Nanobody mutations against a Paenibacillus LpdD-like protein

The site posed the problem of covering nonpolar side chains on two helices while accommodating the charged and amide groups around them, which are costly to remove from water without a new partner. The target was an LpdD-like chaperone-like domain-containing protein from Paenibacillus, and the binder was a 117-residue nanobody.

Target sequence: MNPEEIELTAMPVGCDLLLVISGGVRHIGAASTAYLNGERVEVQTSAVPHHKEHTISEDICIRVAEALNRTVTVVMGIHYDDLTKEGIKEVVEIVNNKVIQYLAQQM

Starting nanobody: EVQLVESGGGLVQPGRSLTLSCAASGFTFGSILKGWYRQAPGKQRELVAAIFGGLESYADSVKGRFTISRDNAKNSIYLQMNSLRPEDTALYYCAALRIIGGRTNYWGQGTQVTVSS

Predicted complex (target, then binder):
Amino acid sequence: MNPEEIELTAMPVGCDLLLVISGGVRHIGAASTAYLNGERVEVQTSAVPHHKEHTISEDICIRVAEALNRTVTVVMGIHYDDLTKEGIKEVVEIVNNKVIQYLAQQM
Amino acid sequence: EVQLVESGGGLVQPGRSLTLSCAASGFTFGSILKGWYRQAPGKQRELVAAIFGGLESYADSVKGRFTISRDNAKNSIYLQMNSLRPEDTALYYCAALRIIGGRTNYWGQGTQVTVSS
């Protein structure tokens, strides 16, 4: 699996953030929006049937919204055929690394 | 007043180790983006390692050699640098990102790491 096929596009919306993360057969599988309400993170997800991206998009949204104390929307369009469990873990690691590097590079 | 204070730099021989520390005052690190950057003479500042929401990220040039960590009780982060090389020579900065009414980045003054014979 080629990590360069995974792309992150980020769009500031005022102080809030939209992230679009895509790779492989690019087809939107989920979108999650999260924000802090007091000390609790609220998250809502729209998922396309037969796609598993909602678990990744929710996790990223919760983490980014909590860390930034802002509204964050993550759109996930990652699909690779015939991934092993190890391949899925690698995709998750690449996605997380790209998100962290994007935020750190904006400093 | 917000401050980030680095310590632990120094002159070391290649192959040796150093631990950098960064203590924060005036705010709590918590889960915000924080990490270590470095700038070598004549080069642009680069990300070395960062922690964000319990996840870690490293520059390719330091993976396997450097480890970032945090101690929430001491409001501090650390950089363990093993197998140091001359190309690791740089001024190392602790940094944290806060987005409050716009983007606000906090930077320490830096601590020098020099790796030479």
């Amino acid at each position: 699996m080629n990590p360069e096929e995974i792309e992150l596009t980020a769009m500031p919306v005022g102080c809030d953030l939209l992230l679009v993360i895509s790779g492989g057969v690019r087809h939107i599988g989920a979108a999650s929006t999260a924000y802090l309400n007091g000390e609790r993170v609220e998250v809502q997800t729209s998922a396309v049937p037969h796609h598993k991206e909602h678990t990744i998009s929710e996790d990223i949204c919760i983490r980014v919204a909590e860390a930034l104390n802002r509204t964050v929307t993550v759109v996930m369009g990652i699909h690779y055929d015939d991934l092993t469990k190890e391949g899925i873990k690698e995709v998750v690691e690449i996605v997380n690394n790209k998100v962290i590097q994007y935020l750190a590079q904006q400093m | 007043e917000v401050q980030l204070v680095e310590s632990g730099g120094g002159l070391v021989q290649p192959g040796r180790s150093l631990t950098l520390s960064c203590a924060a005052s005036g705010f709590t690190f918590g889960s915000i983006l924080k990490g270590w950057y470095r700038q070598a003479p004549g080069k642009q500042r680069e990300l070395v390692a960062a922690i964000f929401g319990g996840l870690e990220s490293y520059a390719d040039s330091v993976k396997g050699r450097f480890t970032i960590s945090r101690d929430n009780a001491k409001n501090s982060i650390y950089l363990q640098m093993n197998s140091l090389r001359p190309e690791d020579t740089a001024l190392y900065y602790c940094a944290a990102l806060r987005i409050i009414g716009g983007r606000t980045n906090y930077w320490g003054q830096g601590t020098q790491v020099t790796v030479s014979s």

All structures and binding effects were computed, not measured. Numbering ran sequentially along each chain, without an antibody scheme. Each mutant was made from, and compared with, the best nanobody so far, called the working design.

1. L33->K changed a CDR1 leucine that lay against target L103 and M107. Versus the working design, this mutant was predicted to be much the weaker binder. It had no reliable bound pose, probably because a charge was poorly tolerated on this nonpolar patch.

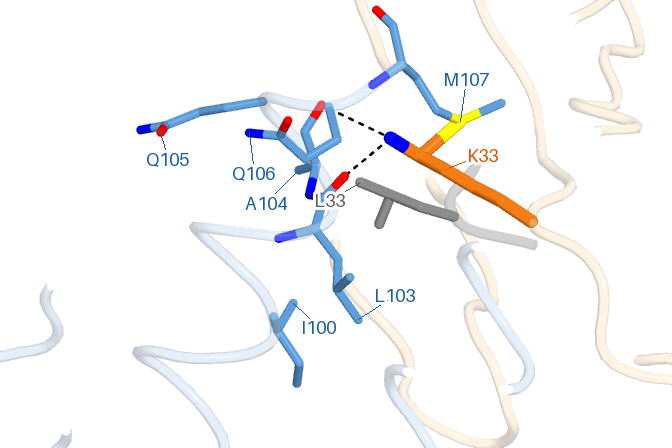
L33->K near target L103, A104 and M107, with the old side chain gray, the new one orange and target residues blue. Dashes in these pictures mark polar contacts in a single prediction; only those that persist from model to model count as bonds in the text.

2. L33->I, L97->F and R103->L were combined. Both leucines had touched target M107, L33 also met target L103, and R103 in CDR3 hydrogen-bonded to the backbone of target Q106. The mutant was expected to bind far more weakly. It could not be placed with confidence; altered packing or loss of the hydrogen bond may have been responsible.

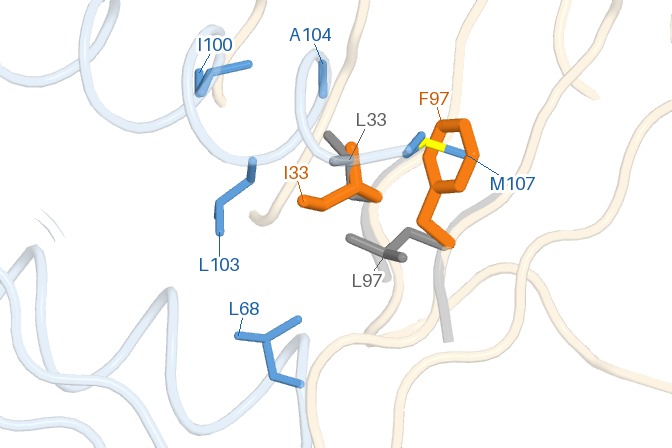
L33->I and L97->F, overlaid on the earlier pose, near target L68, L103 and M107.

3. L97->Q put an amide in place of the CDR3 leucine touching target M107. The computed call was no real difference, and L97 stayed. Glutamine reached the same methionine, suggesting that this contact did not require a purely nonpolar side chain.

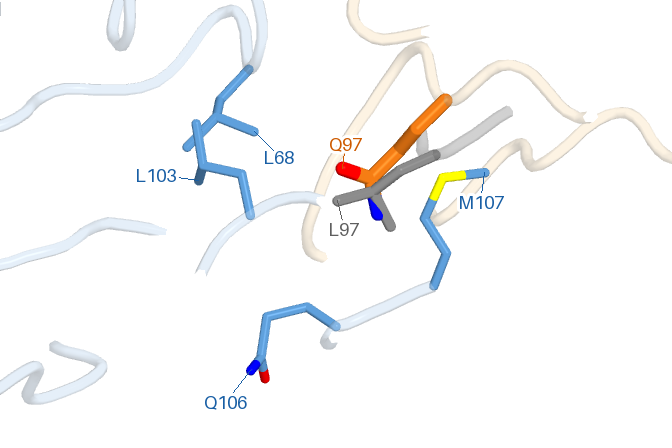
L97->Q near target L68, L103 and M107.

4. E56->T in CDR2 accompanied I99->V and I100->R in CDR3. E56 had grazed target I100, I99 had rested on target L68, and binder I100 had no steady partner. The mutations pushed predicted binding upward and were kept. V99 now met target E66, A67 and N69, while T56 brushed target N97 and I100, and R100 just reached target E39. A more positive binder may have suited these acidic neighbors, but no mutation was tested alone.

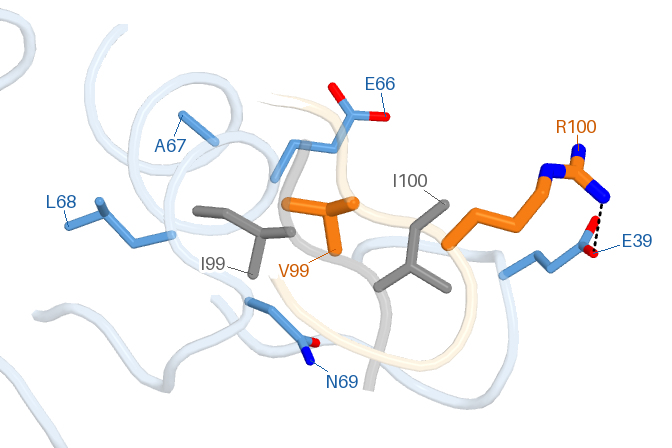
I99->V and I100->R near target E39, E66, A67 and N69, with the old binder overlaid on the new pose.

5. A95->Y and R103->Y altered CDR3, where A95 had lightly touched target M107 and R103 had skimmed target L68 and N69. With both tyrosines in place, modelled affinity fell steeply. No dependable pose emerged, so crowding at the small alanine's position was only a guess.

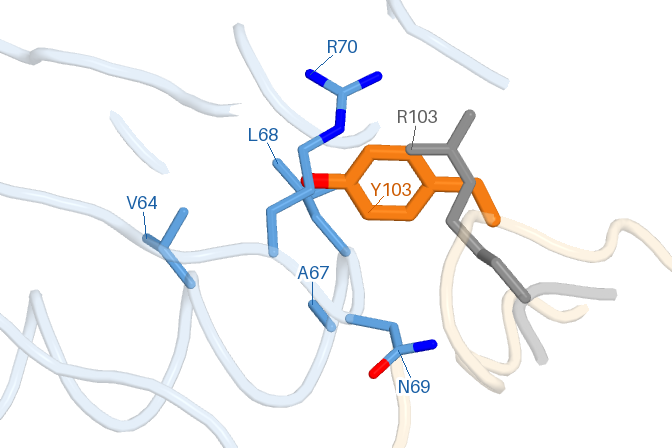
R103->Y, overlaid on the earlier pose, near target L68, N69 and R70.

6. S57->Q was paired with R100->N. S57 in CDR2 had hydrogen-bonded to target N97 and Q101 and touched target I100; R100 had grazed target E39. Against the working design, this mutant was the weaker binder in the predictions. Q57 touched the same residues without the hydrogen bonds, and N100 had no steady contact, although binder F52 gained target A67. Glutamine may have been too long to sit well against the helix.

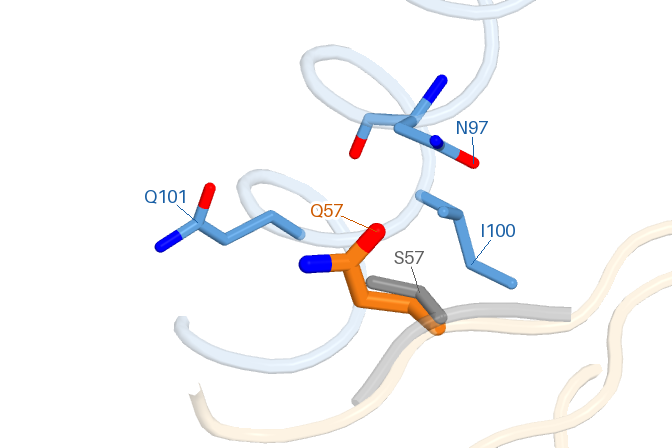
S57->Q near target N97, I100 and Q101.

7. F52->L removed a CDR2 ring lying against target R63, I100 and L103. The mutant was expected to bind more tightly and became the working design. L52 retained only target I100, but binder L33, L47 and L55 gained target A104, Q101 and R63, respectively. Binder L97 and V99 lost target A67. The smaller side chain probably let its neighbors settle onto the helices.

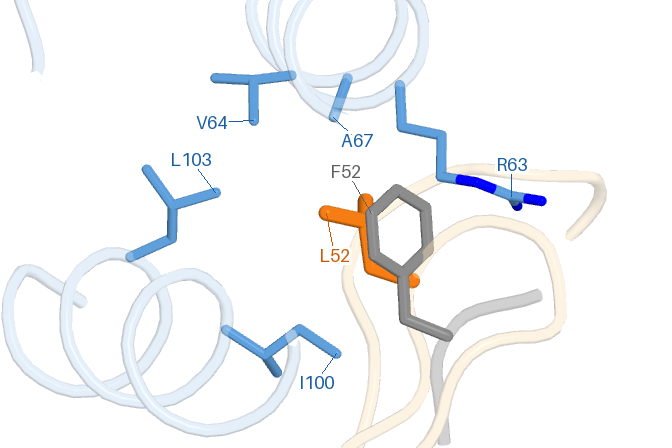
F52->L near target R63, A67, I100 and L103.

8. L52->I and L97->I replaced leucines touching target I100 and M107, respectively. The computed call was worse. Both contacts survived and I52 added target A67, while binder N105 lost target M107. Branching nearer the backbone may have fitted less well, though the contacts did not clearly explain the result.

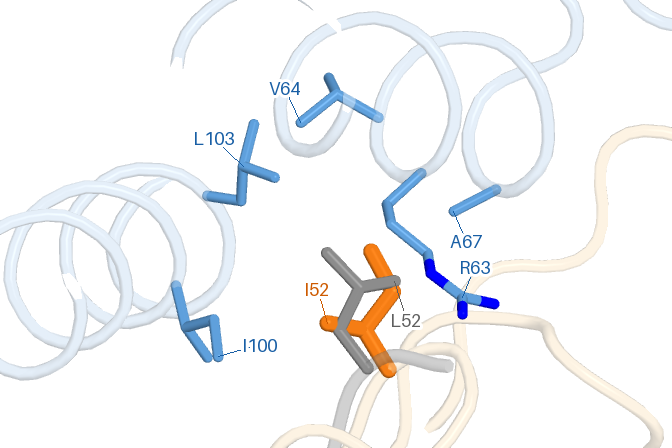
L52->I near target A67, I100 and L103.

9. L52->D, G54->A and A95->L came together. L52 had leaned on target I100, while G54 and A95 had only brushed target R63 and M107, respectively. The set drove predicted binding sharply downward. No trustworthy pose remained. Burying a carboxylate among nonpolar residues was a plausible cause, as was added bulk at the two small positions.

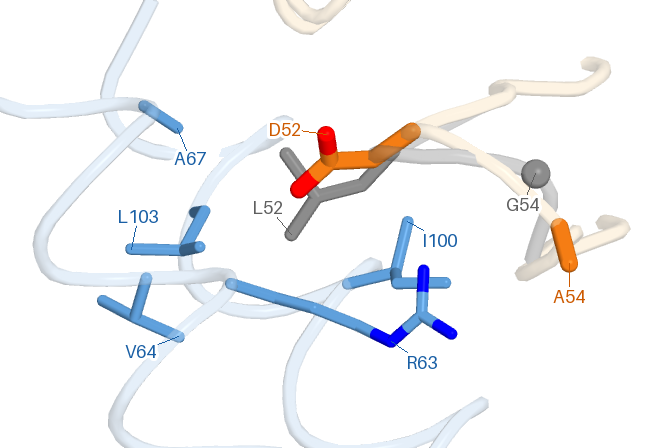
L52->D and G54->A, overlaid on the earlier pose, near target R63, V64 and I100.

10. L33->N replaced the leucine that by then covered target L103, A104 and M107. With asparagine there, modelled affinity dropped a long way. The binder could not be reliably placed. Since a neutral amide fared as lysine had, loss of nonpolar packing seemed a better explanation than charge alone.

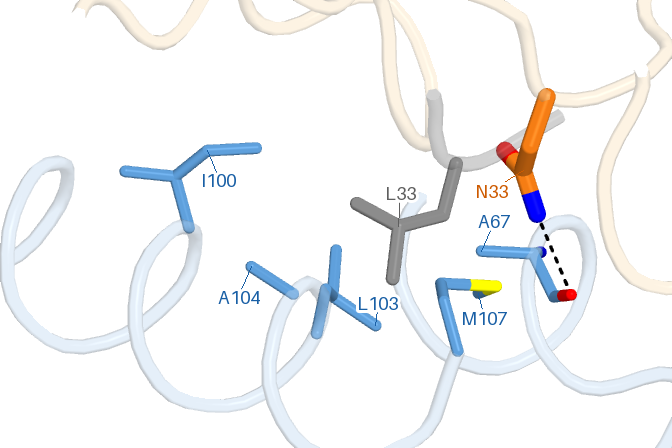
L33->N near target L103, A104 and M107.

11. S57->G was combined with G102->P. S57 had hydrogen-bonded to the side chain and backbone of target N97 and touched target I100; G102 in CDR3 had no steady contact. This mutant was predicted to be the stronger binder, and both mutations were carried forward. G57 only skimmed the helix and P102 stayed clear of the target. However, framework D60 gained a hydrogen bond to target Q101, and binder L47 and L52 reached target Q105 and A67, respectively, while L97 lost target M107. Glycine may have allowed a closer approach, or proline may have stiffened CDR3.

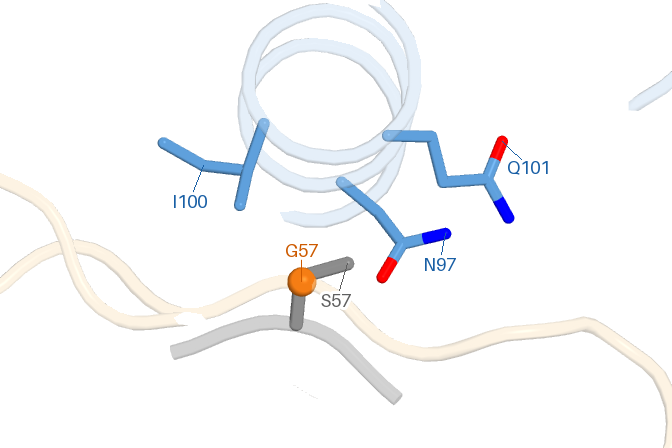
S57->G near target N97, I100 and Q101.

12. N105->T changed a CDR3 residue resting on target M107. The mutant was expected to bind about as tightly, and N105 stayed. Threonine kept that contact. Binder R103 gained a hydrogen bond to the backbone of target L68 as binder L97 lost touch with that residue, perhaps an even trade.

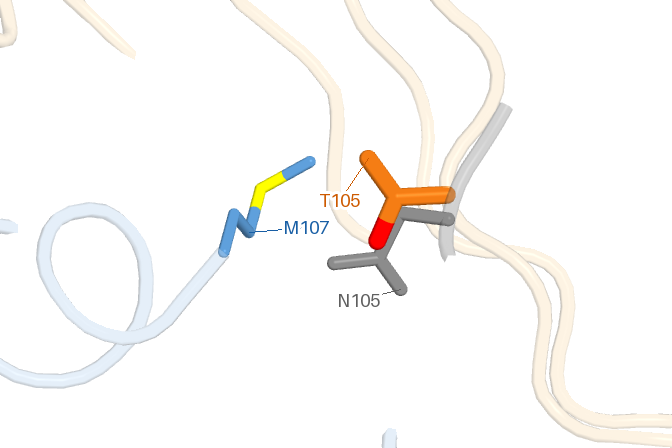
N105->T near target M107.

13. I32->A shortened a CDR1 side chain that had scarcely reached target A67. The computed call was better, and the mutation was kept. A32 had no steady contact, but binder L52 gained target V64 and L103, and L97 exchanged target L68 for M107. Binder L52 and L55 both lost target I100. The benefit was probably indirect, through repacking of nearby leucines.

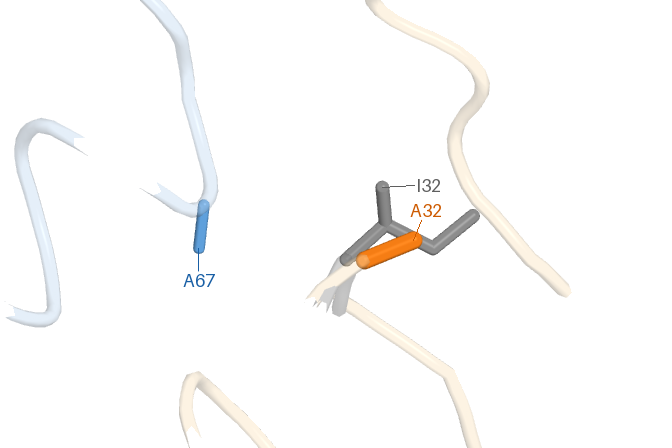
I32->A near target A67.

14. S31->R and K34->M in CDR1 joined N105->T. S31 had touched target E66, K34 had no steady partner, and N105 had grazed target M107. Together they pushed predicted binding downward. R31 met target E66 without a salt bridge, M34 stayed out of contact, and T105 lay against target M107. Despite gains elsewhere, binder L33, L47 and L52 lost target A104, Q105 and L103, respectively. Because N105->T had been neutral earlier, the CDR1 pair was the likelier cause.

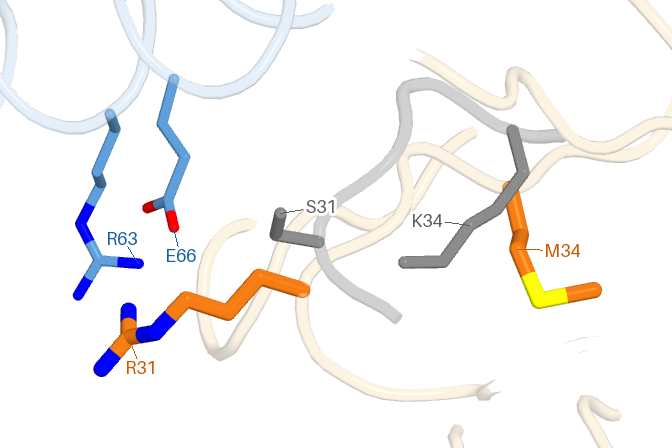
S31->R and K34->M near target R63 and E66.

15. G57->D added a carboxylate where glycine had skimmed target N97 and I100. With this mutation, modelled affinity fell sharply. D57 pressed against both residues, while binder L47 lost target Q101 and Q105, and L33 lost target A104. A new salt bridge from binder R100 to target E66 did not compensate. Aspartate probably wedged the surfaces apart and was costly to desolvate.

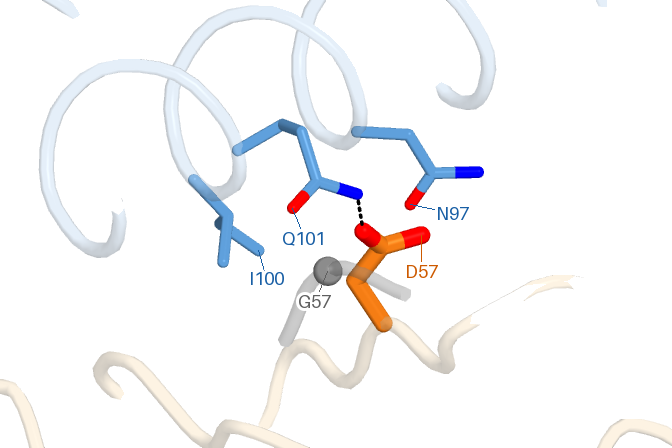
G57->D near target N97, I100 and Q101.

16. L52->V, L55->F and R103->Q were made together. L52 had contacted target R63, V64, A67 and L103, and L55 target R63 and N96. R103 had hydrogen-bonded to the backbone of target L68 while lying against the like-charged target R70. Versus the working design, the mutant was predicted to be the weaker binder. V52 met only target I100 and L103, F55 added target D59 and I100, and Q103 lost the hydrogen bond. These losses at positions 52 and 103 may have outweighed the ring's wider reach and any relief of repulsion.

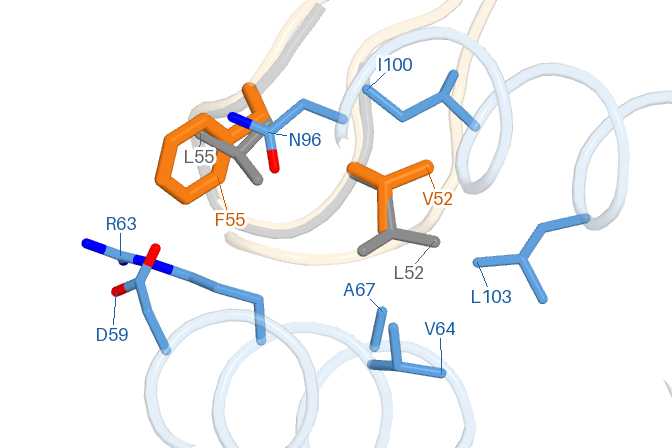
L52->V and L55->F near target D59, R63, N96, I100 and L103.

The best design was mutant 13, predicted to bind far better than the start, with a confidently modelled interface. It carried I32->A, F52->L, E56->T, S57->G, I99->V, I100->R and G102->P.

Final nanobody: EVQLVESGGGLVQPGRSLTLSCAASGFTFGSALKGWYRQAPGKQRELVAAILGGLTGYADSVKGRFTISRDNAKNSIYLQMNSLRPEDTALYYCAALRVRGPRTNYWGQGTQVTVSS

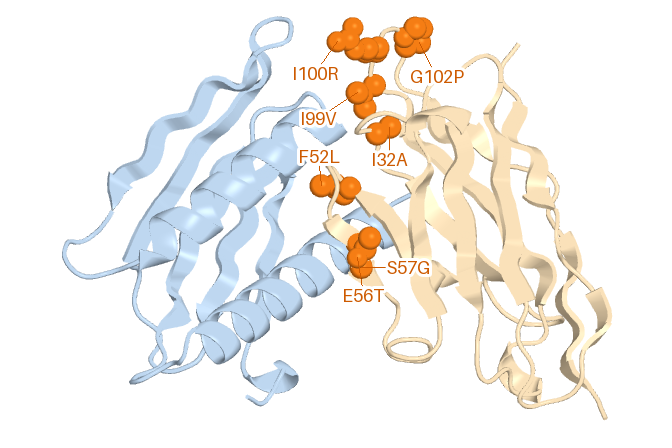
The final complex, with the target pale blue, the binder pale orange and side chains that differ from the start as orange spheres.

Overall, the predictions favored a nonpolar center, with binder L33 on target L103, A104 and M107, and leucine over phenylalanine at position 52, beside target R63, V64 and A67. Framework Y37, L47 and W107 completed this surface but were never varied. Around it, binder G53, Y58 and D60 made hydrogen bonds, R100 formed a salt bridge with target E39, and R103 bonded to the backbone of target L68, although neither arginine was tested alone. Small residues were favored at binder positions 32 and 57, while 97 tolerated glutamine and 105 threonine. The clearest things to avoid were polar side chains at 33 and aspartate at 57. Larger residues at 95 and beta-branched ones at 52 were also disfavored, but only ever appeared alongside other mutations.